The starting design is a 68-residue minibinder with two helices, modelled against a DUF1805 domain-containing protein from an unclassified Sporosarcina.

Target sequence: MIDLKAIDIEGHIFFSALFELPKTTLIYVGNNKGYIMCSTLDIGQLNEKLEDSNVIAGIAVEVKTVDQLLEASLEAITYEAEELGIKKGMIGREALLKMV

Starting design: SAAMERIMARVFAEFRASHGRLVAELARTNPSLVPPAYFQFPRIYPILTLVLRRLEEEEEEEEEEENN

Co-folded model of the target and the binder:
Amino acid sequence: MIDLKAIDIEGHIFFSALFELPKTTLIYVGNNKGYIMCSTLDIGQLNEKLEDSNVIAGIAVEVKTVDQLLEASLEAITYEAEELGIKKGMIGREALLKMV
Amino acid sequence: SAAMERIMARVFAEFRASHGRLVAELARTNPSLVPPAYFQFPRIYPILTLVLRRLEEEEEEEEEEENN
């Protein structure tokens, strides 16, 4: 139902989460600076609803597991993520390493 | 709806329990790797809240369609 883990990528610790919810699966990996997630929410919802206009985030589509999210190409990124050198098409794991 | 509210309460209770176990495990095995703010209120919490609110709104729309 819910799977929470700390994961290590090149010596950096990230928080990963998978929630099996009614009609959807929420998948997330992040740290104190930013995160990547599945397409359950879009970029506009993240910026507007979280009251954080400076969010560093990326979204991947068609992912069902944390491992898939880490290897997926990001389809959308926030402006603040782009300023860190994160780009559309970047693999999620590489994007996370830009947040350290 | 009362059914959706029970699902949301269950999800948040399971999240708090799972998060607490993870933090306790890391505190025992790798205490220097767990910054308190990072594991006390992870950024996923407000995201989960928004997703659950969206699911509640979808349930309400389905109920209205069934009643028309």

The binder lies mostly across the target's strands. From the first helix, Val11, Glu14 and Phe15 meet target Leu21, Ile2, Leu4 and Phe19, with Ser18 also against Leu4. From the second, Ile44, Ile47, Leu48 and Val51 cover a hydrophobic surface that includes target Phe19, Leu26, Tyr28, Tyr35 and Met37. Binder Arg43 and Glu62 form salt bridges with target Asp52 and Lys23, respectively.

All structures and binding outcomes here are computed, and none is measured. Each trial edits the incumbent, the best design so far, and is compared with it.

## Trial 1: position 54

With the incumbent as the baseline, changing arginine 54 to lysine keeps predicted affinity about level. Both side chains reach from the second helix to hydrogen bond with the backbone of target Thr40, so either long, positive donor appears to serve. Arg54 stays.

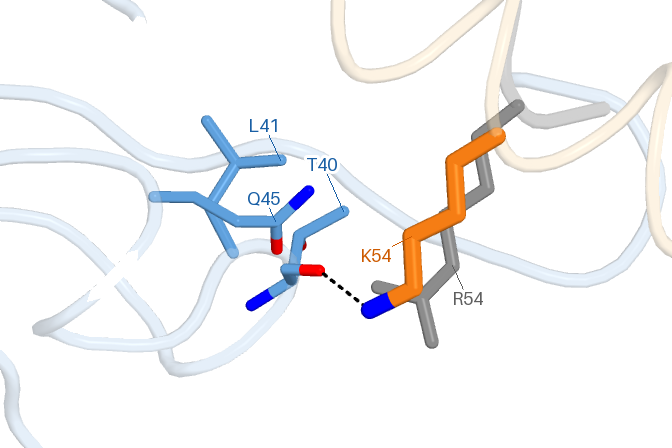
Arginine 54 to lysine near target Thr40, Leu41 and Gln45, with the old side chain in gray, the new one in orange and target residues in blue. Throughout, dashed lines are the polar contacts of just the one model drawn; a bond that most other predictions lack is treated as absent in the text.

## Trial 2: positions 52 and 54

The variant combining leucine 52 to tyrosine with arginine 54 to leucine shows essentially unchanged predicted binding. Tyr52 keeps the contact with target Leu21 and adds a hydrogen bond to the Pro22 backbone. Leu54 gives up the bond to target Thr40 and instead rests against Leu41, Gln45 and Leu46, while binder Ile7 and Val11 lose their partners. Gains and losses may cancel, and neither edit is kept.

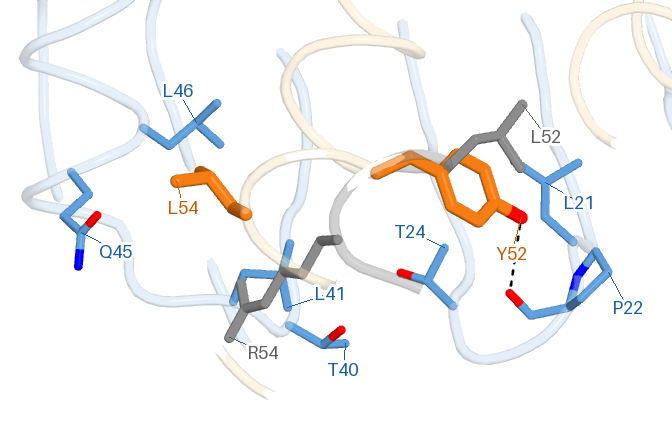
Leucine 52 to tyrosine and arginine 54 to leucine, with target Leu21, Pro22, Thr40, Leu41, Gln45 and Leu46.

## Trial 3: position 51

For valine 51 to tyrosine, the prediction is that binding goes down. Val51 sits among target Leu26, Thr40 and Leu41. Tyrosine keeps Leu41 but otherwise reaches toward Leu21, Thr24 and the Pro22 backbone, and binder Ile47 loses target Tyr28. The ring is probably too large for the space valine fills, a cost its new hydrogen bond does not repay. Val51 stays.

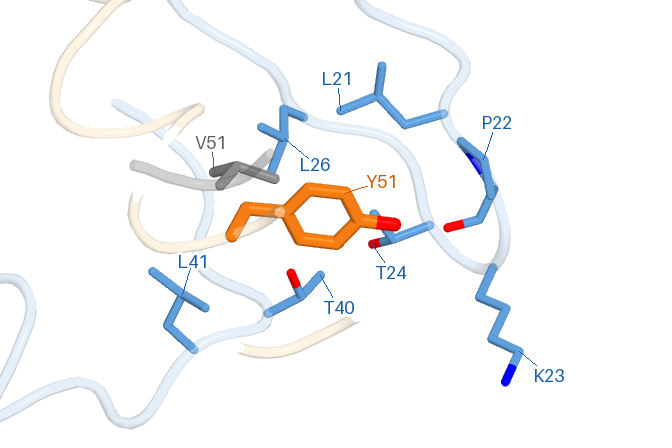
Valine 51 to tyrosine among target Leu21, Pro22, Thr24, Leu26, Thr40 and Leu41.

## Trial 4: position 43

Once arginine 43 is changed to lysine, computed affinity is about the same. Lysine retains the salt bridge with target Asp52 and the contact with Tyr35, losing only Tyr28. A positive charge on a long aliphatic stem seems sufficient in this setting. The incumbent keeps Arg43.

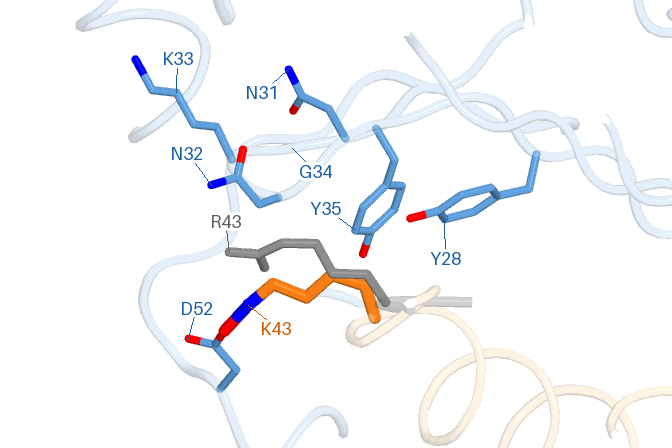
Arginine 43 to lysine beside target Tyr28, Tyr35 and Asp52.

## Trial 5: position 47

Relative to the incumbent, isoleucine 47 to tryptophan leaves predicted affinity near baseline. Tryptophan retains target Leu26, Tyr28, Tyr35 and Met37 and adds Phe19 and Ile27. The binder shifts, however, and its Ile44 loses target Phe19 while Ile7 and Val11 leave Pro22 and Leu21. The larger ring seems to be accommodated by trading contacts elsewhere. Ile47 stays.

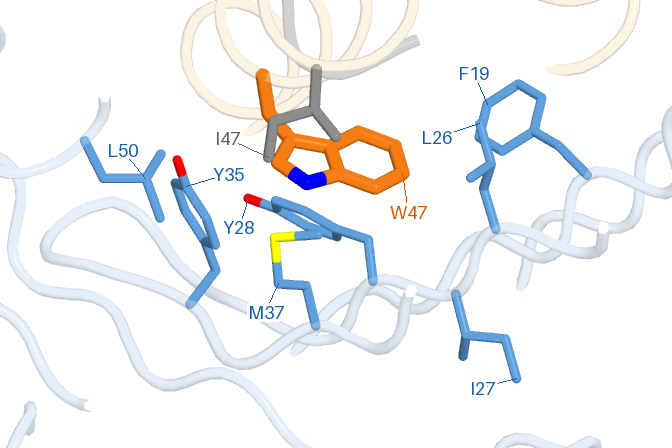
Isoleucine 47 to tryptophan against target Phe19, Leu26, Ile27, Tyr28, Tyr35 and Met37.

## Trial 6: positions 11 and 14

The variant carrying valine 11 to arginine and glutamate 14 to asparagine shows greatly reduced predicted binding. In the incumbent, these first-helix residues lie against target Leu21 and Ile2. The variant cannot be placed reliably, so its contacts are unknown. A charge beside Leu21 or a shorter reach toward Ile2 could be responsible, but the trial does not separate them. Both edits are dropped.

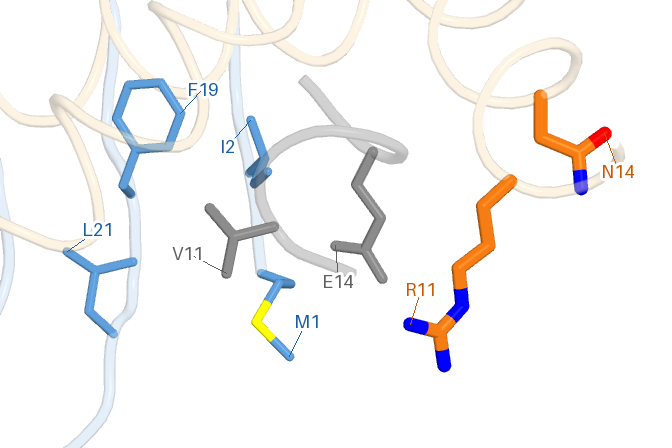
Valine 11 to arginine and glutamate 14 to asparagine, laid onto the earlier design's pose near target Met1, Ile2, Phe19 and Leu21.

## Trial 7: position 15

The computed call for phenylalanine 15 to valine is weaker binding. The binder's ring spans target Leu4 and Phe19. Valine keeps Phe19 and touches Ile2 but misses Leu4, and binder Val11 loses target Leu21. A small hydrophobic side chain probably underfills this site, and the phenylalanine is retained.

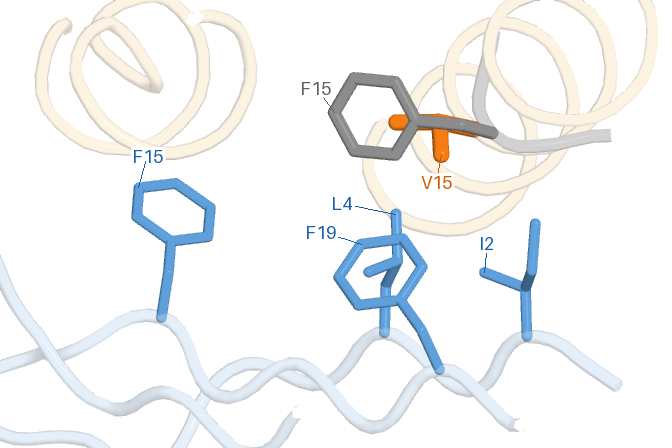
Binder phenylalanine 15 to valine, with target Ile2, Leu4, Phe15 and Phe19.

## Trial 8: position 15

With phenylalanine 15 changed to arginine, expected affinity is much lower. The ring's contacts with target Leu4 and Phe19 give way to a model with no dependable placement. Arginine has length, but its charge is presumably costly between nonpolar residues. Together with the valine result, this suggests a need for both bulk and hydrophobicity. The edit is discarded.

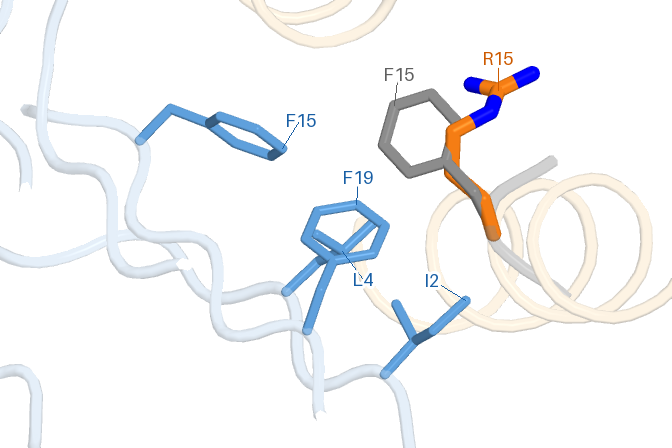
Binder phenylalanine 15 to arginine, with target Ile2, Leu4, Phe15 and Phe19.

## Trial 9: position 44

Against the incumbent, isoleucine 44 to arginine lowers predicted affinity. Ile44 lies on the rings of target Phe19 and Tyr28, whereas the variant's position is too uncertain to assign contacts. A compact nonpolar side chain likely suits this surface better than a long charged one, even though arginine sits comfortably at binder position 43 next door. Ile44 stays.

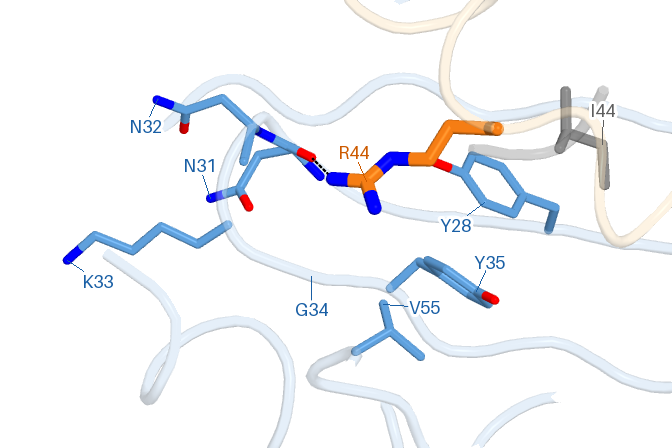
Isoleucine 44 to arginine near target Tyr28, Asn31, Asn32 and Tyr35.

## Trial 10: position 18

The serine 18 to lysine variant shows improved predicted binding. Serine touches only target Leu4. Lysine keeps that contact, lies along Ile2 and hydrogen bonds to the Ile2 backbone, as binder Glu14 now also does. Binder Pro36 and Ala37 gain target Phe15, although binder Leu50 loses target Leu41. Lysine's nonpolar stem and donor tip plausibly suit a strand that offers both hydrophobic side chains and accessible backbone. This variant becomes the incumbent.

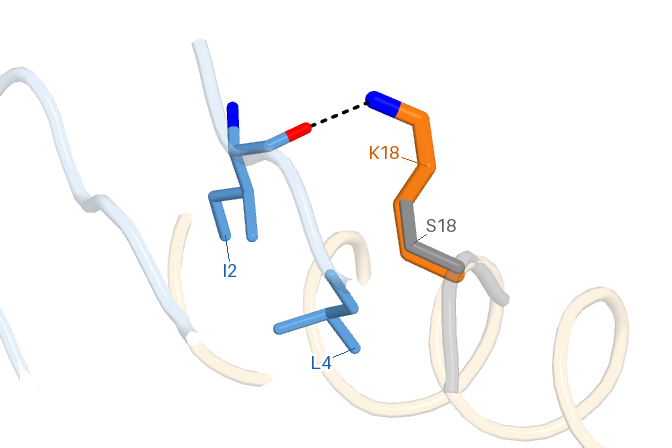
Serine 18 to lysine beside target Ile2 and Leu4.

## Trial 11: position 14

For glutamate 14 to arginine, modelled binding is sharply down. Glu14 both rests on target Ile2 and hydrogen bonds to its backbone, and the variant yields no trustworthy arrangement. Arginine cannot accept a hydrogen bond as glutamate does, and it puts a positive charge one turn from binder Lys18. Either may matter in this sequence, though neither is established. Glu14 stays.

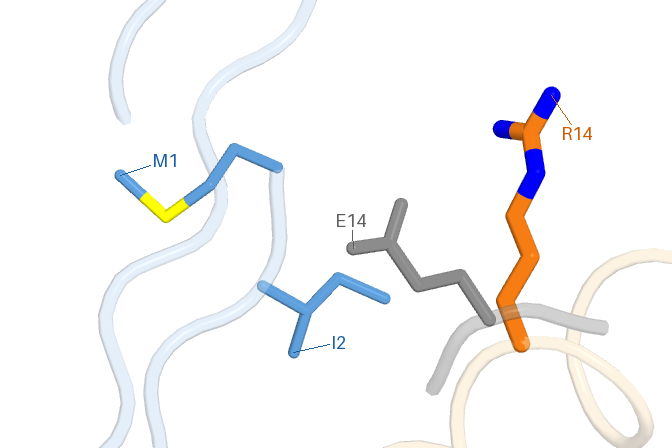
Glutamate 14 to arginine near target Met1 and Ile2.

## Trial 12: position 14

Once glutamate 14 becomes tyrosine, predicted affinity is far lower. The edit replaces the carboxylate that bonds to the backbone of target Ile2 with a neutral ring, and again the complex is not modelled reliably. Added positive charge therefore seems unnecessary for a loss at this position. The incumbent is unchanged.

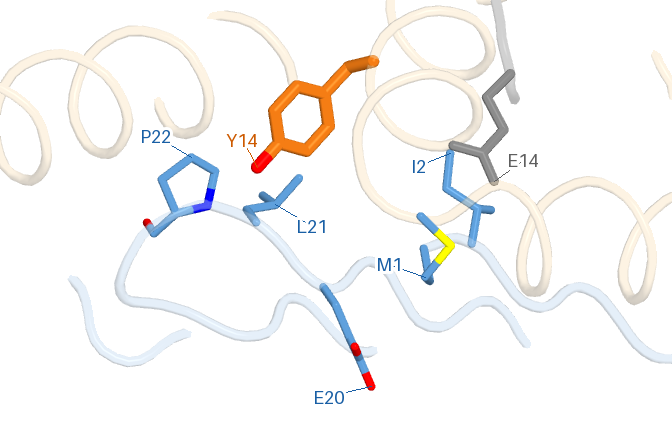
Glutamate 14 to tyrosine, laid onto the earlier design's pose near target Met1, Ile2, Glu20, Leu21 and Pro22.

## Trial 13: positions 3 and 55

Taking the incumbent as the baseline, alanine 3 to arginine together with leucine 55 to histidine raises predicted affinity greatly. Position 3, early in the first helix, has no consistent target contact before or after. Position 55 exchanges target Thr24 and Leu41 for the loop residues Pro22 and Lys23, and binder Arg43 gains a hydrogen bond to the backbone of target Gly34. This trial alone cannot assign the gain to either edit. Both enter the new incumbent.

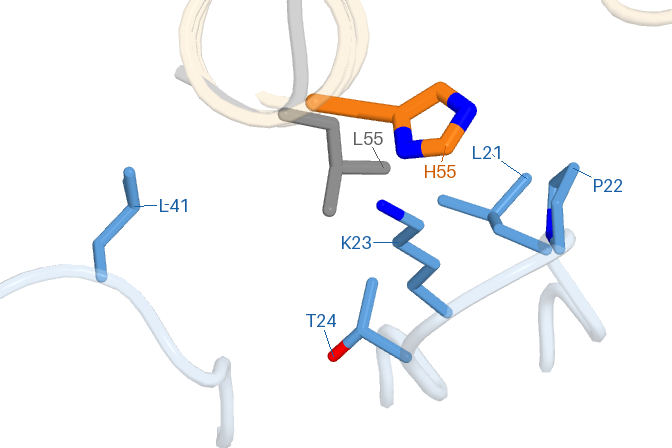
Leucine 55 to histidine among target Leu21, Pro22, Lys23, Thr24 and Leu41.

## Trial 14: position 55

The histidine 55 to leucine variant shows stronger predicted binding. The restored leucine leaves target Pro22 and Lys23 for Leu21 and Thr24, where a nonpolar side chain probably fits better. It is carried forward.

This new incumbent differs from the trial 10 design only by Arg3, which isolates that edit as the source of the large predicted gain. Direct contacts do not explain why it helps.

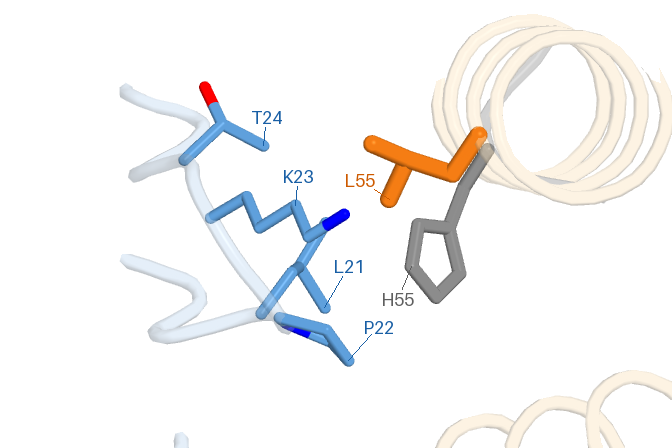
Histidine 55 to leucine among target Leu21, Pro22, Lys23 and Thr24.

## Trial 15: position 8

The prediction for methionine 8 to arginine is a steep fall in binding. Neither residue touches the target consistently, yet contacts change on the other helix: binder Arg43 loses its packing and hydrogen bond with target Tyr28, and Phe39 loses Asn32, which Gln40 picks up along with Asn31. Met8 may help hold the binder's helices in position, but that is an inference. It is retained.

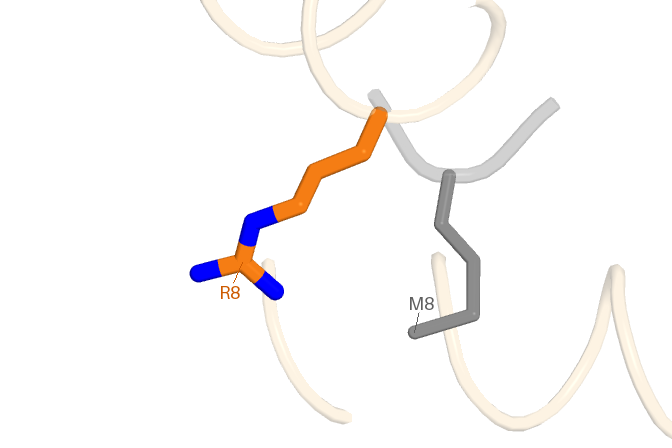
Methionine 8 to arginine, with no target residue close enough to be drawn.

## Trial 16: positions 14 and 36

With glutamate 14 to arginine and proline 36 to alanine both in the sequence, expected affinity is roughly unchanged. Arg14 only grazes target Met1 and Ile2, and the hydrogen bonds from binder positions 14 and 18 to the Ile2 backbone are gone. Ala36 touches target Phe15 as proline does, and binder Leu26 joins it.

Those hydrogen bonds thus appear dispensable in some settings. This variant differs from that of trial 11 by both Arg3 and Ala36, so the tolerance cannot yet be tied to either. The incumbent stands.

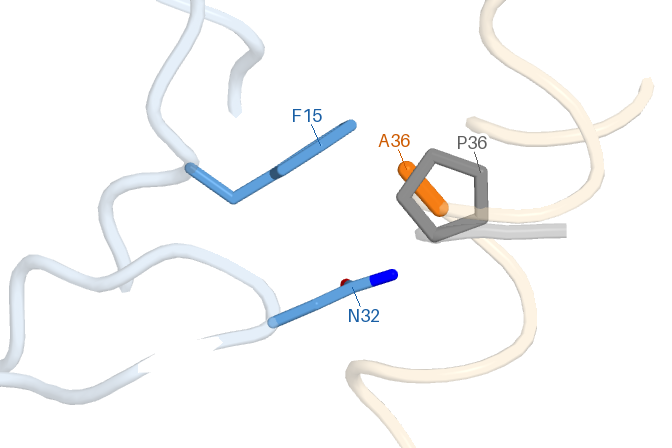
Proline 36 to alanine near target Phe15 and Asn32.

## Trial 17: positions 14 and 61

Compared with the incumbent, glutamate 14 to arginine combined with glutamate 61 to alanine lowers predicted affinity severely. The incumbent's Glu14 engages target Ile2, while Glu61 has no regular target partner, and the variant has no reliable placement. Arg3 is present, so it does not guarantee tolerance of Arg14. Ala36 may compensate in trial 16, or Ala61 may do harm here. Neither edit is kept.

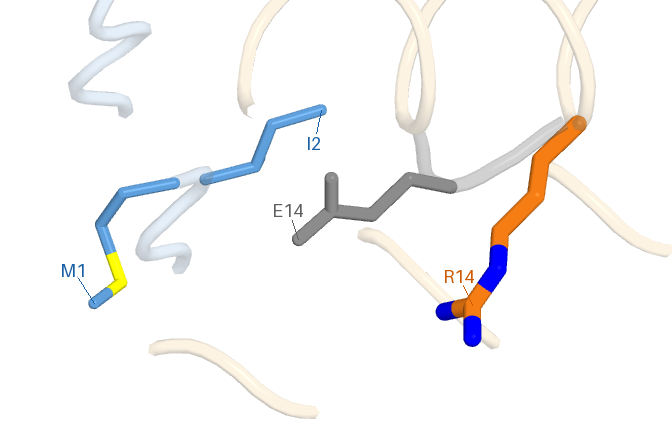
Glutamate 14 to arginine, laid onto the earlier design's pose near target Met1 and Ile2.

## Final design

The best design overall is the trial 14 variant, which differs from the start by alanine 3 to arginine and serine 18 to lysine. Its interface is modelled with confidence, and its predicted binding is far better than the starting design's.

Final sequence: SARMERIMARVFAEFRAKHGRLVAELARTNPSLVPPAYFQFPRIYPILTLVLRRLEEEEEEEEEEENN

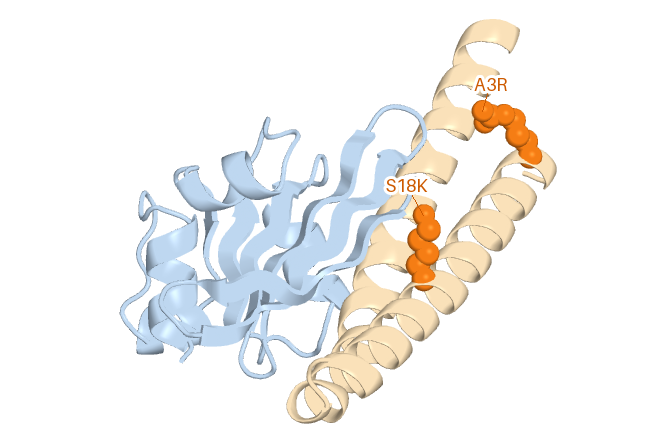
The whole final complex, with the target in pale blue, the binder in pale orange and the side chains that differ from the start as orange spheres.

## What the target favors

The predictions favor hydrophobic side chains of matched size over the target's strands. Binder position 15 needs a large nonpolar group across target Leu4 and Phe19, position 44 a nonpolar one on Phe19 and Tyr28, and position 51 a compact one against Leu26 and Leu41. Position 55 prefers leucine to histidine beside target Leu21 and Thr24. Position 47 accepts isoleucine or tryptophan, with no gain from the extra bulk.

At the margins, the models favor long polar side chains. Binder Lys18 and Glu14 both engage the backbone of target Ile2, and replacing Glu14 is tolerated in only one combination. Arginine and lysine perform alike at positions 43 and 54 in the starting design. Away from the interface, Arg3 and Met8 are both favored, for reasons the direct contacts leave open.

The predictions argue against arginine at binder positions 8, 15 and 44, a small side chain at 15, a bulky ring at 51, and the pairing of Arg11 with Asn14.